Target, the immunity protein CdiI from Gammaproteobacteria: MLAWNNLVEMLGCSKASNEFIYLPQKLNELPVFEEGVLGDRSYYSFFNSGVLFLLEDDLVNQISLYIQADEGFSAYTGELPLPVNSRESEIIQVLGTPSGSGGGKMDMLLGYVNRWIKYKTESHTLHIQFDQNDQLCRVTLMQ

Starting nanobody: QVQLQESGGGLVQAGGSLRLSCAASGNTDNIYIMGWYRQAPGKEREFVAAINYVDTTRYADSVKGRFTISRDNAKNTVYLQMNSLKPEDTAVYYCASTNLEYWGQGTQVTVSS

Co-folded model of the target and the binder:
Amino acid sequence: MLAWNNLVEMLGCSKASNEFIYLPQKLNELPVFEEGVLGDRSYYSFFNSGVLFLLEDDLVNQISLYIQADEGFSAYTGELPLPVNSRESEIIQVLGTPSGSGGGKMDMLLGYVNRWIKYKTESHTLHIQFDQNDQLCRVTLMQ
Amino acid sequence: QVQLQESGGGLVQAGGSLRLSCAASGNTDNIYIMGWYRQAPGKEREFVAAINYVDTTRYADSVKGRFTISRDNAKNTVYLQMNSLKPEDTAVYYCASTNLEYWGQGTQVTVSS
Repeated sequence: MLAWNNLVEMLGCSKASNEFIYLPQKLNELPVFEEGVLGDRSYYSFFNSGVLFLLEDDLVNQISLYIQADEGFSAYTGELPLPVNSRESEIIQVLGTPSGSGGGKMDMLLGYVNRWIKYKTESHTLHIQFDQNDQLCRVTLMQ
Repeated sequence: QVQLQESGGGLVQAGGSLRLSCAASGNTDNIYIMGWYRQAPGKEREFVAAINYVDTTRYADSVKGRFTISRDNAKNTVYLQMNSLKPEDTAVYYCASTNLEYWGQGTQVTVSS
């Protein structure tokens, strides 16, 4: 089982690091590996754990937690620094004013974009998405 | 204020490949979607592909399976890998940002038969 701080500390880690290599043991799951067409991105999908690791140039760039089952992932049930049933307003009460926000509307490039807020710190950005019912649906840690 | 700069266009034979790049500079903290439109002579601009900073993607039907969009978050850059190019892909390719707020100057792609 991964603690929240372990997830945060994995950002920037090499795919060859102990932190990354021992993920299958800690999650009790082997990931499905996919490589992007350009070879500069790779994806390690822990479908049963609800966790996706995106690597850029073999370094952990993003960690996405599927709070709701989606895209073949089961719901993430591990540690979060927020209640899983949180609405946007409740998260703002806990974490304060976001560094940025957007979505909840149609975009001419992507179509409908979920409502999102983000919190930028010195070490990482926490990106939080809400479905159309204002329910937490995705949490992404990124560099 | 944000600037978008395309590169990588050129002349290529049908069936060939090109990789376009679009680098964003300036106040990029609010850019969460980037993508590509193209415009052939005498035609309207048309959507090609888009990606956000959590790697959600969208493609026009005419390019699915041939084009791939990707993002290098550290460099605020998006790429368009264009494979199996056809003469019908000949166009000026424009980089665009969230809700089409910012545009690049465009880069010419010419596919000869």

The site combines a strand surface, including target Arg41, Tyr43, Trp116, Lys118 and Thr140, with the hydrophobic loop residues Met108 and Leu109 and their neighbors Asp107 and Leu110. All three nanobody CDRs and some framework residues meet it. Numbering runs sequentially along each chain, not by an antibody scheme. Structures and binding outcomes are all predicted, and nothing here is measured.

The first variant pairs T98V with L100A in CDR3, and its predicted affinity is lower than the starting design's. Binder Thr98 only grazes target Asp107 and Leu109, while Leu100 rests against Met108 and Leu109. The variant has no reliable placement, and the effects of losing the hydroxyl and shortening the leucine cannot be separated.

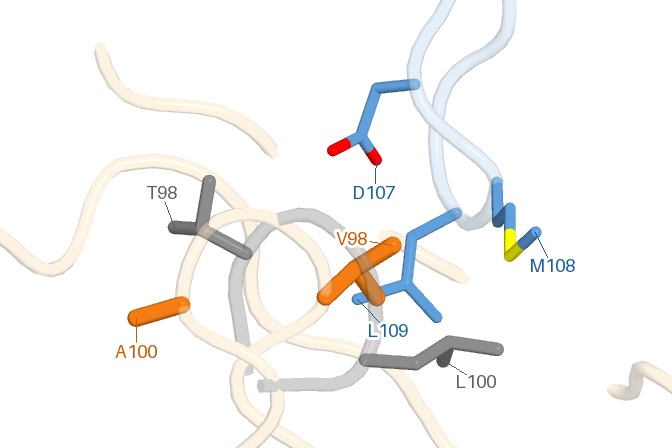
T98V and L100A overlaid on the earlier pose near target Asp107, Met108 and Leu109, with old side chains gray, new ones orange and target residues blue. Dashes in these pictures mark polar contacts in a single prediction; the text follows the consensus of the predictions, so the two can differ.

L100N alone is predicted to strengthen binding. The asparagine keeps the contact with target Met108 and gives up Leu109. A polar side chain may suit a partly exposed position, though the contacts do not explain the gain. This variant becomes the current lead.

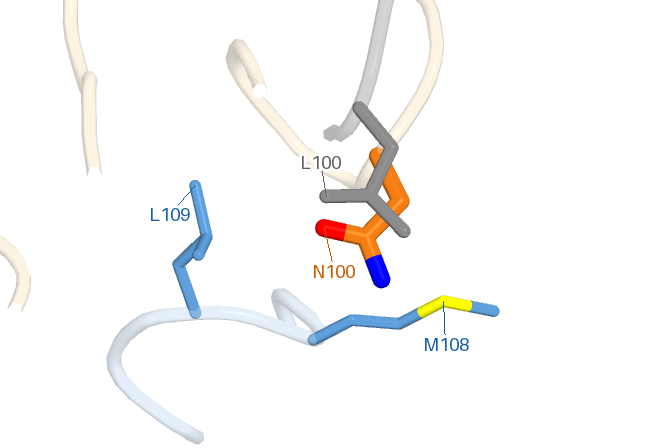
L100N beside target Met108 and Leu109.

N99F scores far below the current lead. Binder Asn99 forms a backbone hydrogen bond with target Asp107, and with phenylalanine the complex cannot be modelled confidently. A bulky nonpolar ring may fit poorly against this part of the loop.

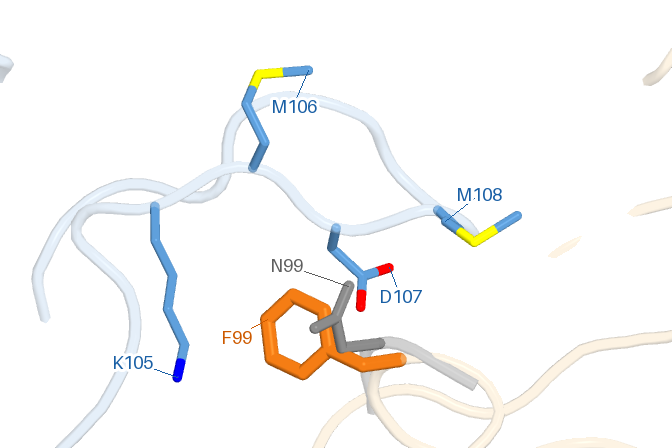
N99F near target Lys105, Met106, Asp107 and Met108.

With I33V and V54P together, predicted affinity is much lower. Binder Ile33 lies against target Asp107, Leu109 and Leu110, and Val54 against His127, Thr140 and Met142. No dependable pose emerges. Proline removes a backbone NH and could distort CDR2, but this pair does not isolate it.

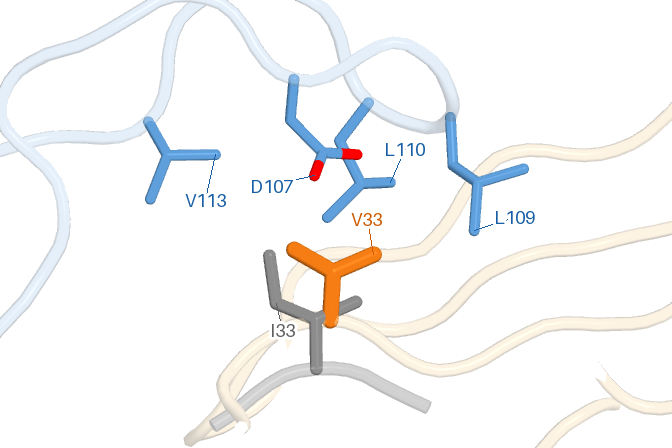
I33V with target Asp107, Leu109, Leu110 and Val113.

Combining I33L and G35A is predicted to weaken binding sharply, leaving the docking uncertain. Leucine moves the branch point of binder residue 33, and alanine adds a methyl where Gly35 just reaches target Leu109. Either could crowd the target loop.

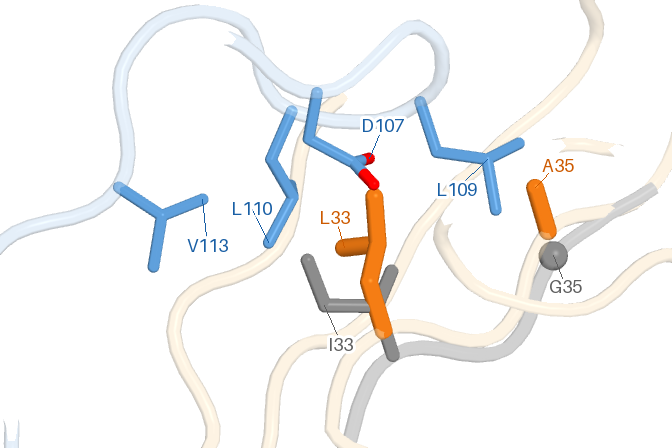
I33L and G35A on the earlier pose, near target Asp107, Leu109 and Leu110.

The variant carrying Y53W and N99D scores above the current lead. Binder Trp53 keeps the tyrosine's backbone hydrogen bond with target Gln62 and its contacts with Lys118 and Met142, and the larger ring also reaches Trp116. Binder Asp99 preserves the backbone hydrogen bond with target Asp107, despite bringing two negative charges close. Both mutations are carried forward, with their separate contributions unknown.

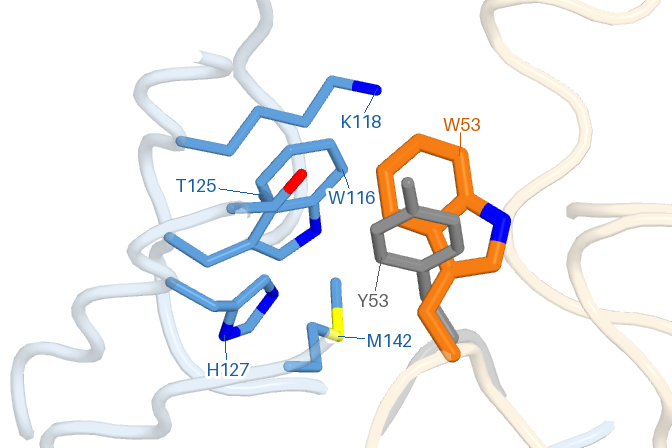
Y53W among target Trp116, Lys118, His127 and Met142.

N52Y makes predicted affinity far lower. Binder Asn52 sits against target Leu110, and the tyrosine variant has no trustworthy pose. Although an aromatic ring can pair well with leucine, there is probably too little room here.

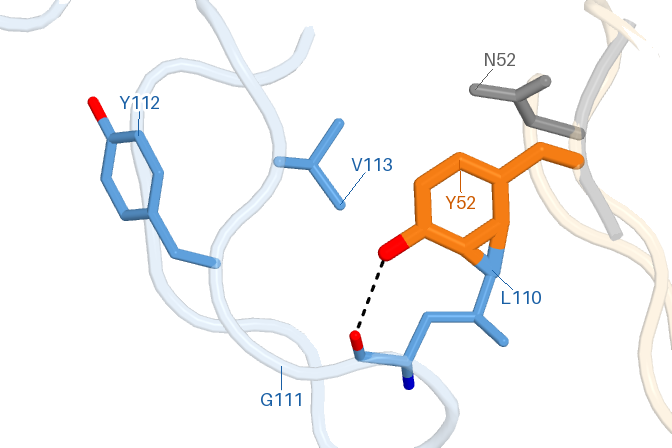
N52Y beside target Leu110, Gly111, Tyr112 and Val113.

R58N is predicted to weaken binding greatly. Binder Arg58 hydrogen-bonds to the backbone of target Leu109 while lying along Leu110. The variant cannot be placed with confidence, plausibly because asparagine is too short to do both jobs.

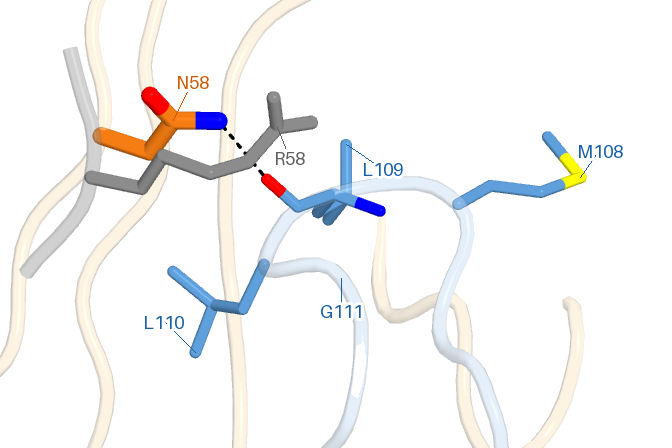
R58N near target Leu109 and Leu110.

D99F with N100T scores well below the current lead and yields no convincing complex. The mutations replace binder Asp99, bonded to target Asp107, and Asn100, which touches Met108. Phenylalanine at 99 was already unfavorable alone, so the threonine need not be the cause.

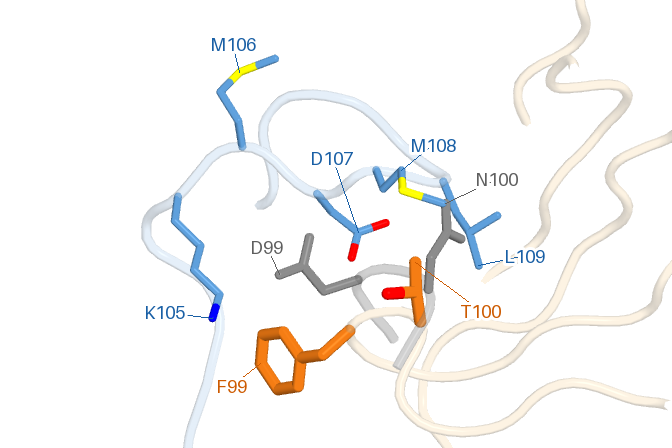
D99F and N100T along target Lys105 to Leu109.

For T98R plus D99R, predicted affinity is far lower. Binder Thr98 skims target Asp107 and Leu109, and Asp99 sits close to the negative charge of Asp107, so arginines might seem complementary. Yet the binding mode becomes uncertain, suggesting that size or loop shape matters more here than charge pairing.

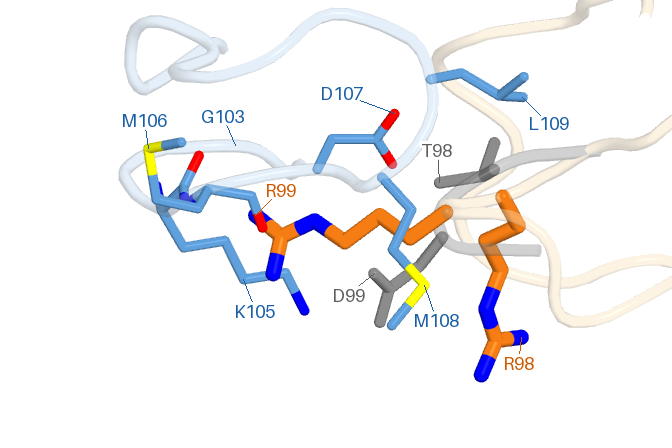
T98R and D99R laid onto the earlier pose near target Lys105, Asp107 and Leu109.

Y32D together with the reversion D99N is predicted to weaken binding substantially, and no clear pose results. Binder Tyr32 covers target Val113 and Trp116, a nonpolar patch poorly suited to a short, charged aspartate. Since earlier leads accommodated Asn99 next to target Asp107, losing the ring is the likelier cause.

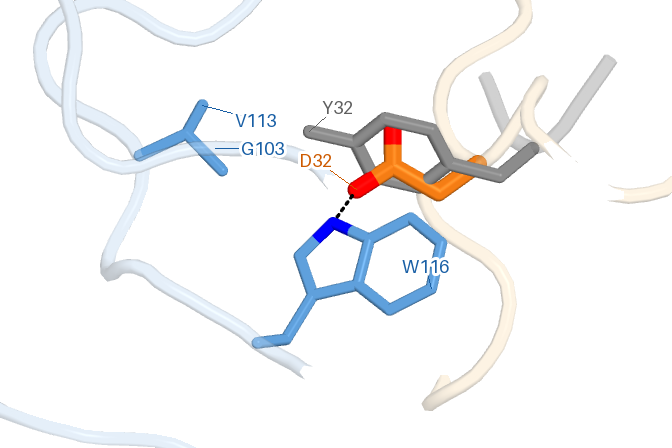
Y32D near target Gly103, Val113 and Trp116.

The pair T98I and D99W scores far below the current lead. Larger hydrophobic groups replace binder Thr98 and Asp99 beside target Asp107, and the model settles on no reliable arrangement. This fits a dislike of bulk at 99, though the isoleucine may contribute.

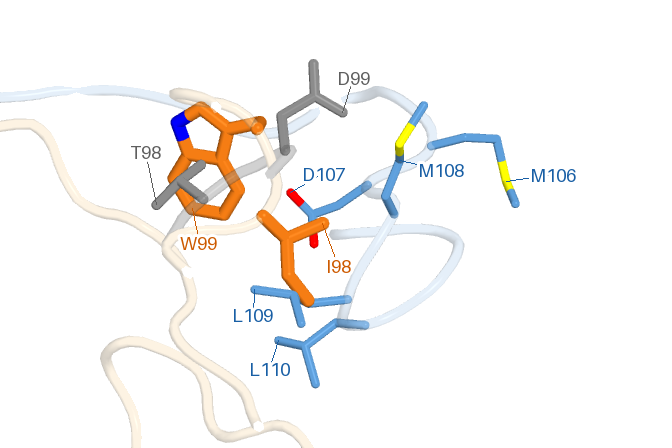
T98I and D99W superposed on the earlier pose along target Met106 to Leu110.

Predicted affinity is much lower with D29H and I51W. In the current lead, binder Asp29 makes only glancing contact with target Lys118, as does Ile51 with Leu110, so contacts say little about why the pose becomes doubtful. Tryptophan may disturb the nanobody's own core, and histidine removes a negative charge near a lysine.

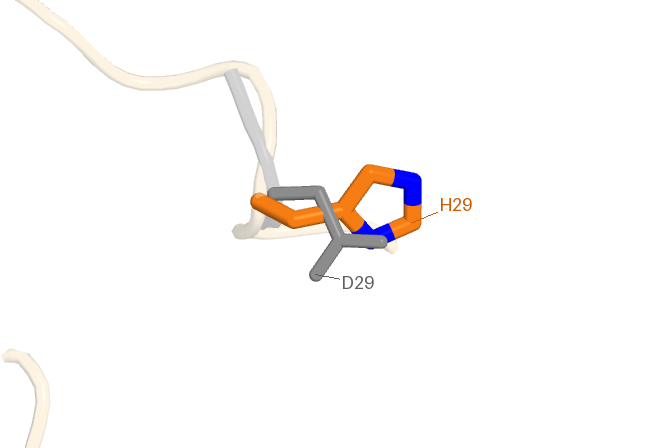
D29H on the earlier pose, with no target residue close enough to draw.

V54T is predicted to strengthen binding. Threonine keeps valine's branched shape and its contact with target Thr140, loses His127, and adds a hydroxyl that may suit this polar neighborhood. The interface also shifts elsewhere: binder Asp29 gains a salt bridge with target Lys120, Asn30 hydrogen-bonds to the Ser101 backbone, and Ile33 reaches Val113. Binder Trp53 loses its contacts with target Trp116, Lys118 and Met142. The gain may come from this resettling, and the variant becomes the current lead.

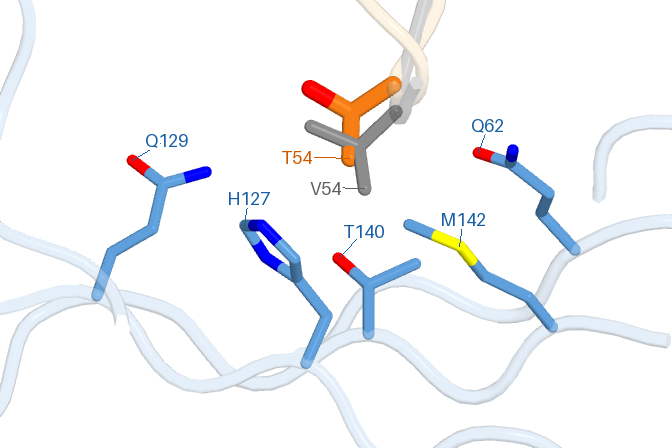
V54T among target Gln62, His127, Gln129, Thr140 and Met142.

I33V combined with T57E scores above the current lead. Binder Val33 retains target Asp107, Leu109 and Leu110 but no longer reaches Val113. Glu57 brushes target Leu110, as threonine did, and now Tyr43 too. Binder Ala96 gains contact with target Leu109, while Asp99 loses a salt bridge with Lys105. These changes offer no clear explanation, but both mutations are kept. Valine is evidently acceptable at 33, which points toward proline as the problem in the earlier I33V and V54P pair.

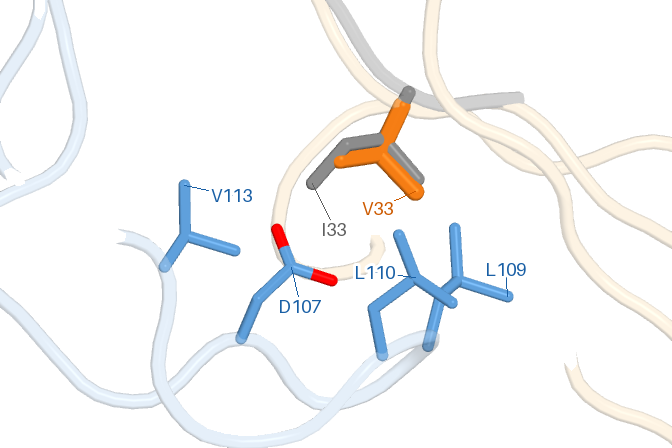
I33V against target Asp107, Leu109, Leu110 and Val113.

D99M gives a far lower predicted affinity. In the current lead, binder Asp99 nestles against target Asp107, shares a backbone hydrogen bond with it, and hydrogen-bonds to the Met108 backbone. Methionine relieves the charge repulsion but cannot offer the same polar bonding, which may be why no credible pose is found.

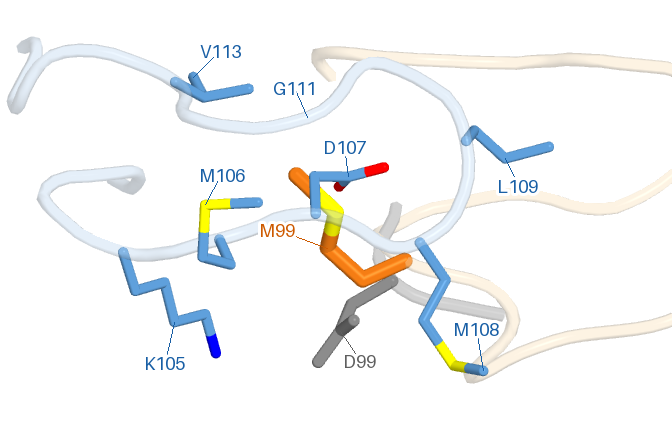
D99M overlaid on the earlier pose near target Lys105, Asp107 and Met108.

Together, D29A and Y32N are predicted to weaken binding severely. Binder Asp29 now forms salt bridges with target Lys118 and Lys120, while Tyr32 contacts Val113, Trp116 and His127 and hydrogen-bonds to Gln129. The variant removes both the charge and the ring, and its placement is unresolved. Either loss could be responsible.

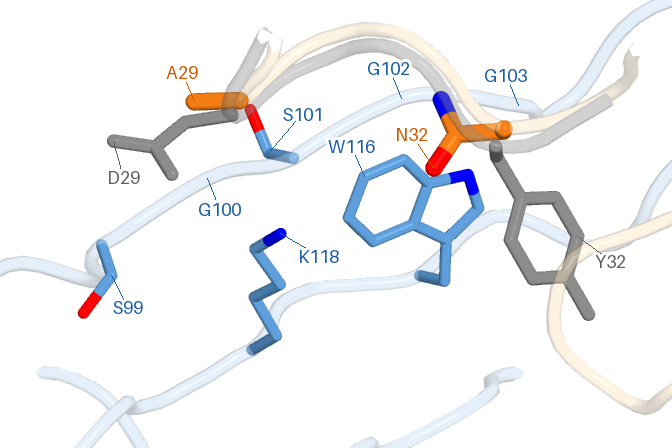
D29A and Y32N on the earlier pose near target Ser101, Trp116 and Lys118.

The best design overall carries I33V, Y53W, V54T, T57E, N99D and L100N. Its interface is modelled confidently, and its predicted affinity is far higher than the starting design's.

Final nanobody: QVQLQESGGGLVQAGGSLRLSCAASGNTDNIYVMGWYRQAPGKEREFVAAINWTDTERYADSVKGRFTISRDNAKNTVYLQMNSLKPEDTAVYYCASTDNEYWGQGTQVTVSS

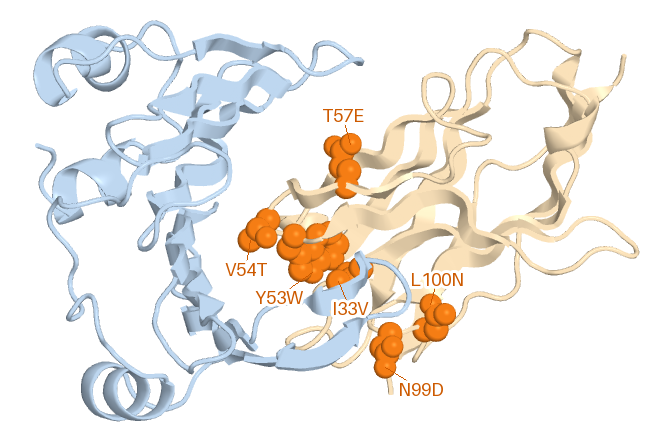
The final complex, with the target pale blue, the binder pale orange and side chains that differ from the start as orange spheres.

The predictions favor a binder that closely cradles the target segment from Asp107 to Leu110. Binder Val33, Tyr37, Phe47, Ala50 and Ala96 give Leu109 a hydrophobic seat, compact Asn52 meets Leu110, and long Arg58 reaches the loop's backbone. Position 99 does best with a short polar side chain, aspartate or asparagine, and asparagine is preferred to leucine at 100.

On the strands, the models favor aromatic Tyr32 over target Val113 and Trp116, acidic Asp29 near Lys118 and Lys120, and a small branched residue at 54, preferably threonine, against Thr140. Binder Trp53 holds a backbone hydrogen bond with target Gln62. Binder Asp55 pairs with target Arg41 and Tyr43, though it was never varied.

The clearest changes to avoid are bulk at 52, a large or nonpolar side chain at 99, and shortening Arg58. Proline at 54, added bulk at 35, 51 or 98, and loss of Tyr32 or Asp29 also look unfavorable for predicted binding, but each was tested only alongside another mutation.